Substitutions in a minibinder against a META domain-containing protein

The target was a META domain-containing protein from Thermomonas hydrothermalis, or possibly one domain of it. The site combined a largely hydrophobic helical face with more polar strands and loops beside it.

Target sequence: MRVWSCAVALLALLVAGPSQAQAALDAPAGQAPVGSLATTLQLIRHRWQLVEATDAHGQRIAALFVADAAPLELDFNASLVSVGRACRVMSAHQRVLADRLEVATFDIAPQPCPVPAQAARDVQIVRRLQGTLRLHFEPDPPLKLVLVNADGDRLVFAGE

Starting binder, 66 residues with two helices: MSEKVTEEDFKELLRLMGKRVIRQYKAIVAGNPELSAGEKERLFREMKQREMEAFNEFYQEFLRSQ

Predicted structure:
Amino acid sequence: MRVWSCAVALLALLVAGPSQAQAALDAPAGQAPVGSLATTLQLIRHRWQLVEATDAHGQRIAALFVADAAPLELDFNASLVSVGRACRVMSAHQRVLADRLEVATFDIAPQPCPVPAQAARDVQIVRRLQGTLRLHFEPDPPLKLVLVNADGDRLVFAGE
Amino acid sequence: MSEKVTEEDFKELLRLMGKRVIRQYKAIVAGNPELSAGEKERLFREMKQREMEAFNEFYQEFLRSQ
Repeated sequence: MRVWSCAVALLALLVAGPSQAQAALDAPAGQAPVGSLATTLQLIRHRWQLVEATDAHGQRIAALFVADAAPLELDFNASLVSVGRACRVMSAHQRVLADRLEVATFDIAPQPCPVPAQAARDVQIVRRLQGTLRLHFEPDPPLKLVLVNADGDRLVFAGE
Repeated sequence: MSEKVTEEDFKELLRLMGKRVIRQYKAIVAGNPELSAGEKERLFREMKQREMEAFNEFYQEFLRSQ
């Protein structure tokens, strides 16, 4: 009853047992995540508002921007990324490895999206985020997160 | 500064992970109004478990970086 909340908090803070030993032994030697913790902390600290999107030909990906709607946002946790300000609720498991972001298939909530432009935007952002993206930060204010997918789409987010 | 993640940064990470999982859970529940009470409990448990697994990996990275 009352101790379950304390137990969850204690487990989250005191996960120093066998899980640590197991994780260390399971990690491949060539996979050591140089900078993965620092990158994840930066991702979690901010809400990331989409400010630019260009395809491999340098053309603006206009479908990602809807007049009269707030810009899309990325909301990170340690193992999950969600797309905020979207018409539908959309989230995917993610993993940071060095300068890459790996994004699994999105889970998309079944609620209907009655606004066609926003429905199209939802489809377009999910397809461009799934898979492996190169990741870097541009520190000049405001801080920018830059993601480049395998198709060469460049997605730029401002940190808030 | 490009220093390693400090103990204070790691404490901040843990706090943010807790706030984010609750926010993400609430958003998913809002987008899925047909979920039963039991399904909501399972969802939250699974989300917390995945975040704890990620925390363990980050904790090992933090220890190696000190």

The target helix presented Leu37, Thr40, Leu41, Ile44 and Arg45, next to a strand and turn running from Asp75 to Leu80. All structures and binding effects described here were predicted by computation, not measured. Each candidate was made from the baseline, the best design up to that point, and compared with it. Substituted residues always belong to the binder.

The first candidate, p.Phe62Gln, replaced a second-helix ring that rested against target Leu37. Predicted affinity was much lower, and no reliable pose emerged. A polar amide was probably a poor cover for the leucine.

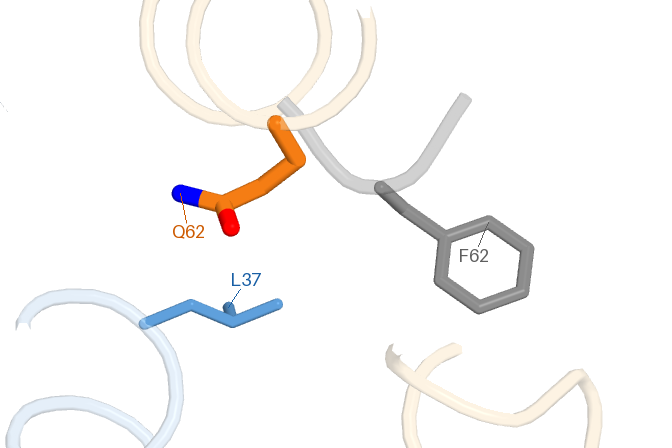
Binder p.Phe62Gln beside target Leu37, with the old side chain gray, the new one orange and the target blue. Only one of the repeated predictions is pictured each time, with dashes for its possible hydrogen bonds; the text counts only contacts that most of the models share.

In p.Lys48Arg + p.Glu61Asn, the lysine had only grazed target Val8, whereas the glutamate lay against target Ser36 and Leu37 and hydrogen bonded to their backbone. The pair was predicted to be very harmful. The binder could not be placed with confidence, perhaps for want of those bonds, though the two effects were not separated.

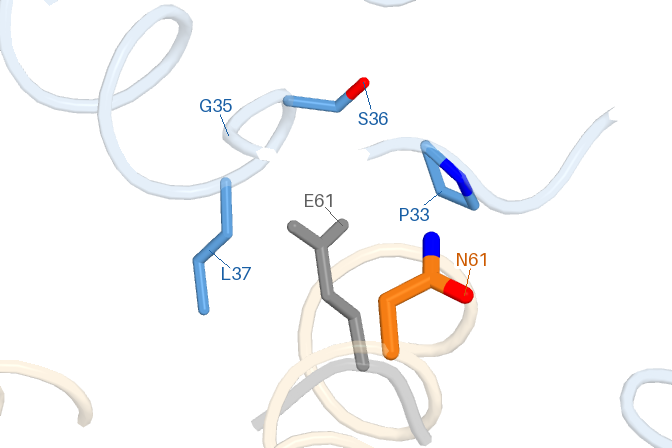
p.Glu61Asn, overlaid on the earlier pose, near target Ser36 and Leu37.

p.Glu61Asp shortened that same backbone-binding glutamate while keeping its charge. The modelled interface deteriorated sharply. The binder shifted and Asp61 found no steady partner, suggesting that charge was insufficient without reach.

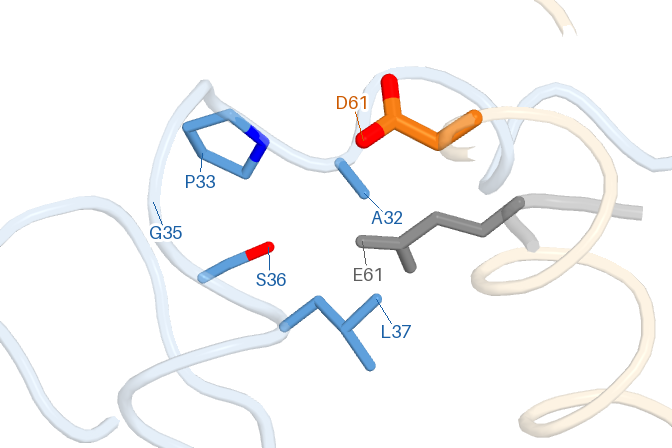
p.Glu61Asp near target Gly35, Ser36 and Leu37.

On the first helix, p.Glu12Leu replaced a salt-bridge partner of target Arg45. This was expected to hurt badly. Leu12 made no lasting contact, and in the altered pose binder Leu16 also left Arg45. A leucine presumably offered little to the arginine's charged tip.

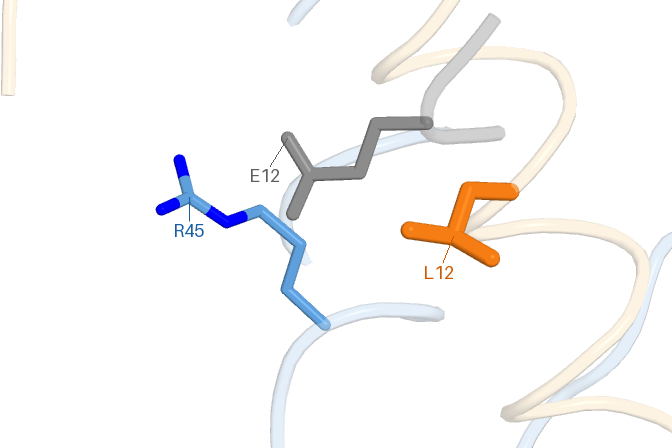
p.Glu12Leu with target Arg45.

Next door, p.Leu13Asn changed a residue that leaned on target Leu41. Predicted affinity fell steeply, leaving no dependable pose. The likely cost was putting an amide against a hydrophobic surface that could not satisfy its hydrogen bonds.

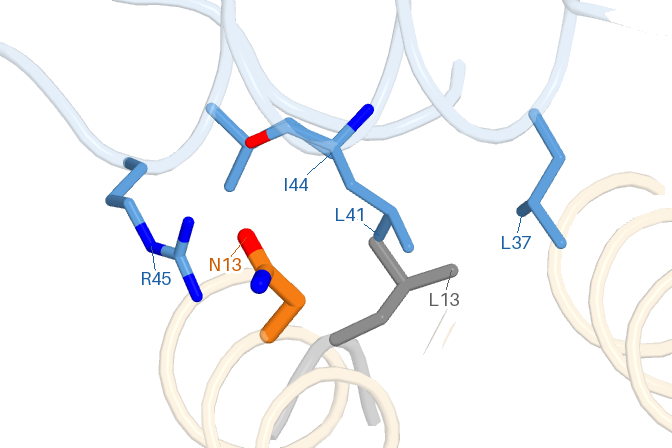
p.Leu13Asn among target Leu37, Leu41, Ile44 and Arg45.

p.Glu61Gln kept the length of the side chain bonded to target Ser36 and Leu37 but removed its charge. It was predicted to be strongly harmful. Gln61 merely brushed target Pro33, and the displaced binder lost the bond from its Met17 backbone to target Asn77. Taken with the aspartate, this implied a need for both length and charge, as would suit a carboxylate capping the free backbone amides at the start of a helix.

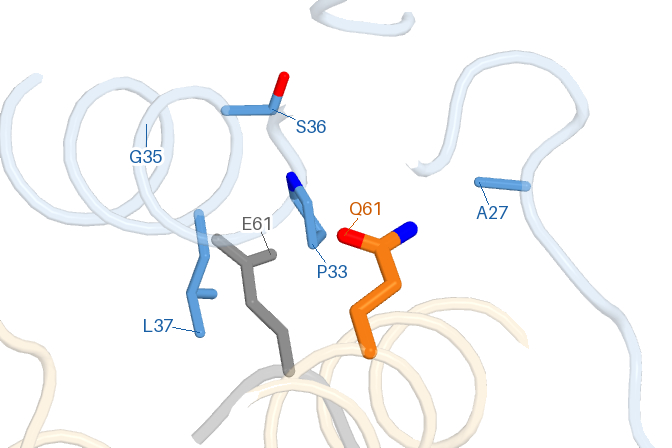
p.Glu61Gln near target Pro33, Ser36 and Leu37.

p.Arg23Gln + p.Ala30Leu replaced an arginine that paired with target Asp75, close to the like charge of target Arg47, and an alanine that skimmed target Gln111. The modelled interface became far worse. The pose moved, and neither new residue held a contact. Losing the salt bridge may have outweighed any relief of repulsion, although Leu30 could share the blame.

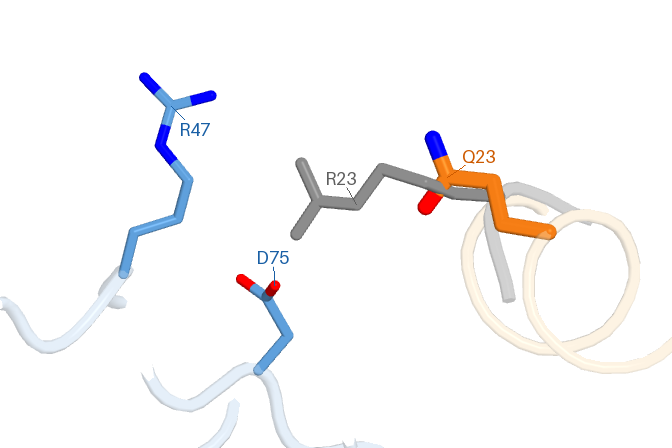
p.Arg23Gln with target Arg47 and Asp75.

p.Gln24Val removed an amide that bonded to the backbone of target Asp75 and lay on target Leu80. It was predicted to be harmless but brought no advantage, and was not kept. Val24 met target Ser91, while a shift let binder Arg20 bond to the backbone of target Phe76, possibly offsetting the loss.

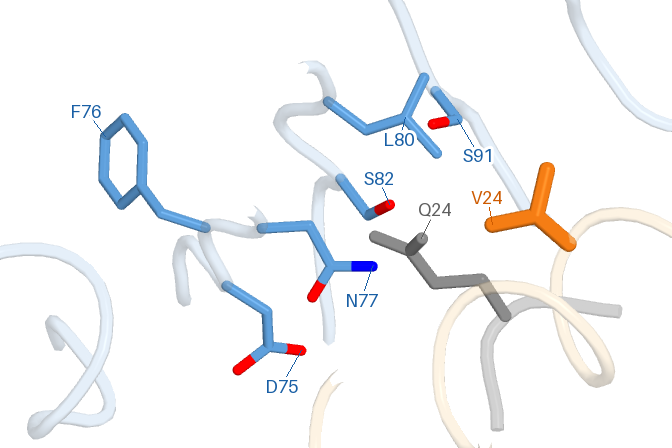
p.Gln24Val among target Asp75, Leu80 and Ser91.

In p.Met47Asn + p.Leu63Val, the methionine had lightly touched target Leu80 and the leucine had no regular target partner. Predicted affinity was lower. The new residues' contacts were much the same, but the pose moved and binder Gln24 lost its bond to target Asp75, hinting at an indirect effect of either substitution.

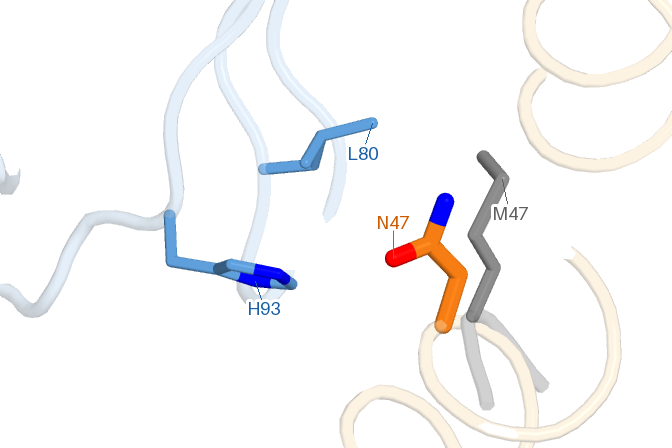
p.Met47Asn near target Leu80 and His93, with the old binder overlaid on the new pose.

p.Leu16Tyr put a phenol where leucine had nestled against target Ile44 and Arg45. The change was expected to hurt severely. No convincing pose remained, perhaps because the ring was too large for that space.

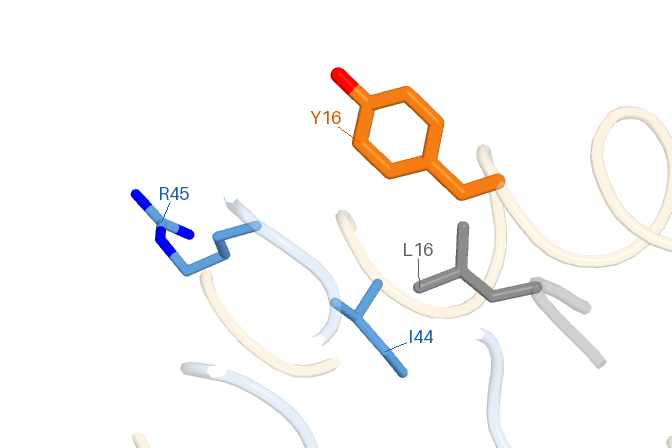
p.Leu16Tyr with target Ile44 and Arg45.

p.Val21Phe enlarged a residue in marginal contact with target Asn77. The modelled interface improved greatly, and this became the baseline. Phe21 itself still only grazed Asn77, but binder Gln24 gained a bond to the backbone of target Leu80, and binder Ile28 settled on target Ser91. The ring may have steadied the binder's own packing; its direct contacts did not explain the gain.

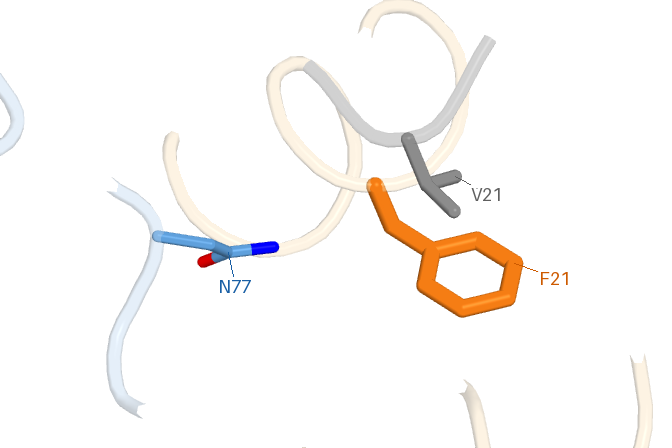
p.Val21Phe beside target Asn77.

With Phe21 in place, p.Glu57Ala trimmed a side chain lacking any stable target contact. Predicted affinity was essentially unchanged, and the baseline stood. Ala57 was equally unengaged. The bridge from binder Glu12 to target Arg45 disappeared, so its loss alone may not explain the earlier Leu12 result.

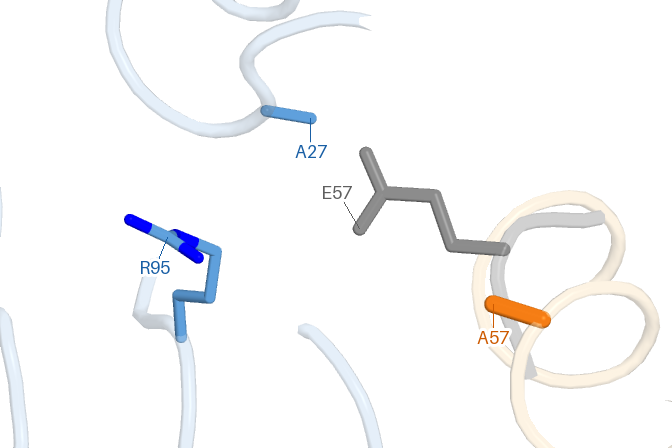
p.Glu57Ala with target Ala27 and Arg95.

p.Met47Thr changed only the methionine at the edge of target Leu80. The modelled interface deteriorated greatly. Thr47 kept that faint contact, but the binder moved and its Arg23 left target Asp75 and Arg47. Both threonine and asparagine are shorter, more polar and poorer helix formers than methionine, which may have supported the binder's shape.

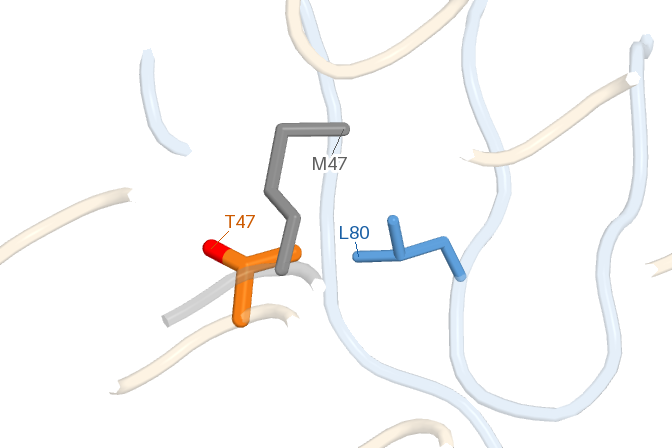
p.Met47Thr beside target Leu80.

p.Arg20Asn shortened a residue that lay against target Ile44 and Asn77 and bonded to the Ile44 backbone. It was predicted to be helpful and was carried forward with Phe21. In an adjusted pose, Asn20 stayed on Asn77 and bonded to the backbones of both target Ile44 and Phe76. A compact amide, able to donate and accept, seemed well suited to linking the two halves of the site.

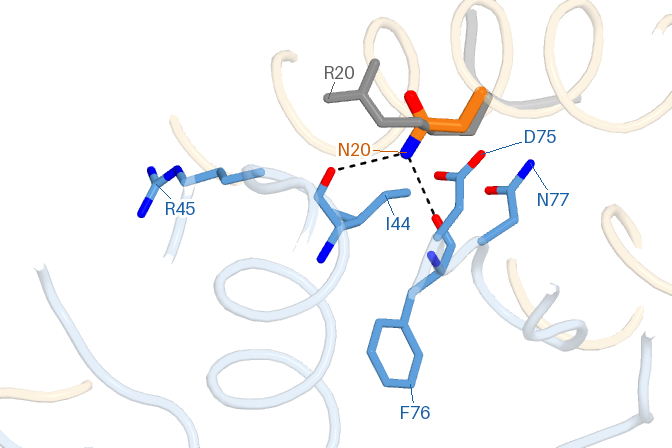
p.Arg20Asn among target Ile44, Phe76 and Asn77.

p.Glu57Ala was tried again on this baseline, where the glutamate just reached target Arg95. It was expected neither to help nor to hurt, and was dropped. Ala57 skimmed target Gly30 and Ala32, and binder Phe58 picked up Ala32, contacts apparently too peripheral to matter.

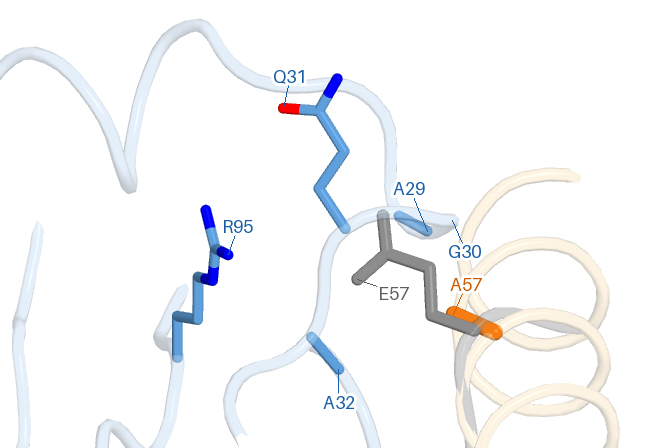
p.Glu57Ala near target Gly30, Ala32 and Arg95.

p.Leu13Phe + p.Leu14Ala changed the leucine on target Leu41 and a neighbour with no persistent target contact. Predicted affinity was higher, and both joined the baseline. The pose shifted, with Phe13 spreading across target Leu37, Thr40, Leu41 and Ile44 while Ala14 remained uninvolved. Broader hydrophobic cover was the likely reason, consistent with the asparagine result here, but Phe13 was never tested alone.

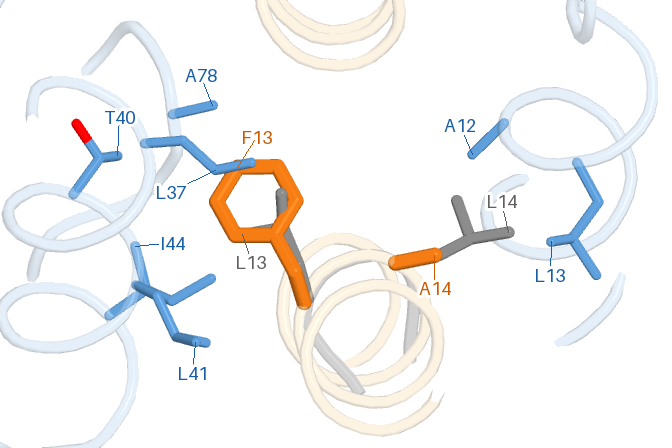
p.Leu13Phe + p.Leu14Ala near target Leu37, Thr40, Leu41 and Ile44, with the old binder overlaid on the new pose.

p.Asn56His altered a second-helix residue with no consistent hold on the target. The modelled interface fared about the same, so the baseline stayed. His56 found no partner either, which probably explained the indifference, although a shift cost binder Gln24 its bond to target Leu80.

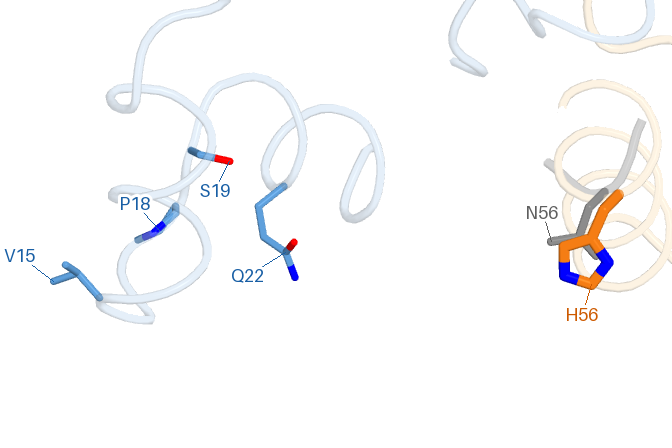
p.Asn56His near target Val15, Pro18, Ser19 and Gln22.

The best design overall carried p.Leu13Phe + p.Leu14Ala + p.Arg20Asn + p.Val21Phe. Its interface was modelled with confidence, and its predicted affinity was far higher than at the start.

Final sequence: MSEKVTEEDFKEFARLMGKNFIRQYKAIVAGNPELSAGEKERLFREMKQREMEAFNEFYQEFLRSQ

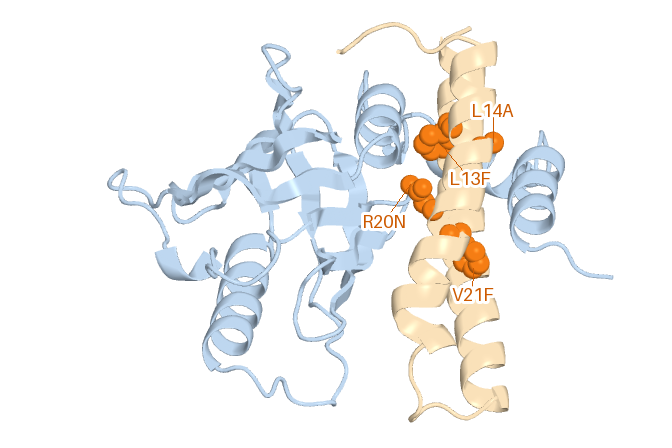
The final complex, with the target pale blue, the binder pale orange and the substituted side chains as orange spheres.

The predictions favored hydrophobic cover for the target helix: phenylalanine at binder position 13 (tested with Ala14), leucine at 16, and phenylalanine at 62, which joined binder Phe10 and Phe58 around target Leu37. They also favored polar groups sized to meet the target backbone, namely binder Asn20 and Glu61, along with an aromatic ring at 21 and retention of binder Glu12, Arg23 and Met47. Binder Arg50 and Glu51 engaged target His93 and the turn around Ala78 but were never varied, while positions 24, 56 and 57 tolerated what was tried. The changes to avoid, on these predictions, were polar amides at 13 or 62, tyrosine at 16, leucine at 12, short polar residues at 47, and shortening or neutralizing Glu61.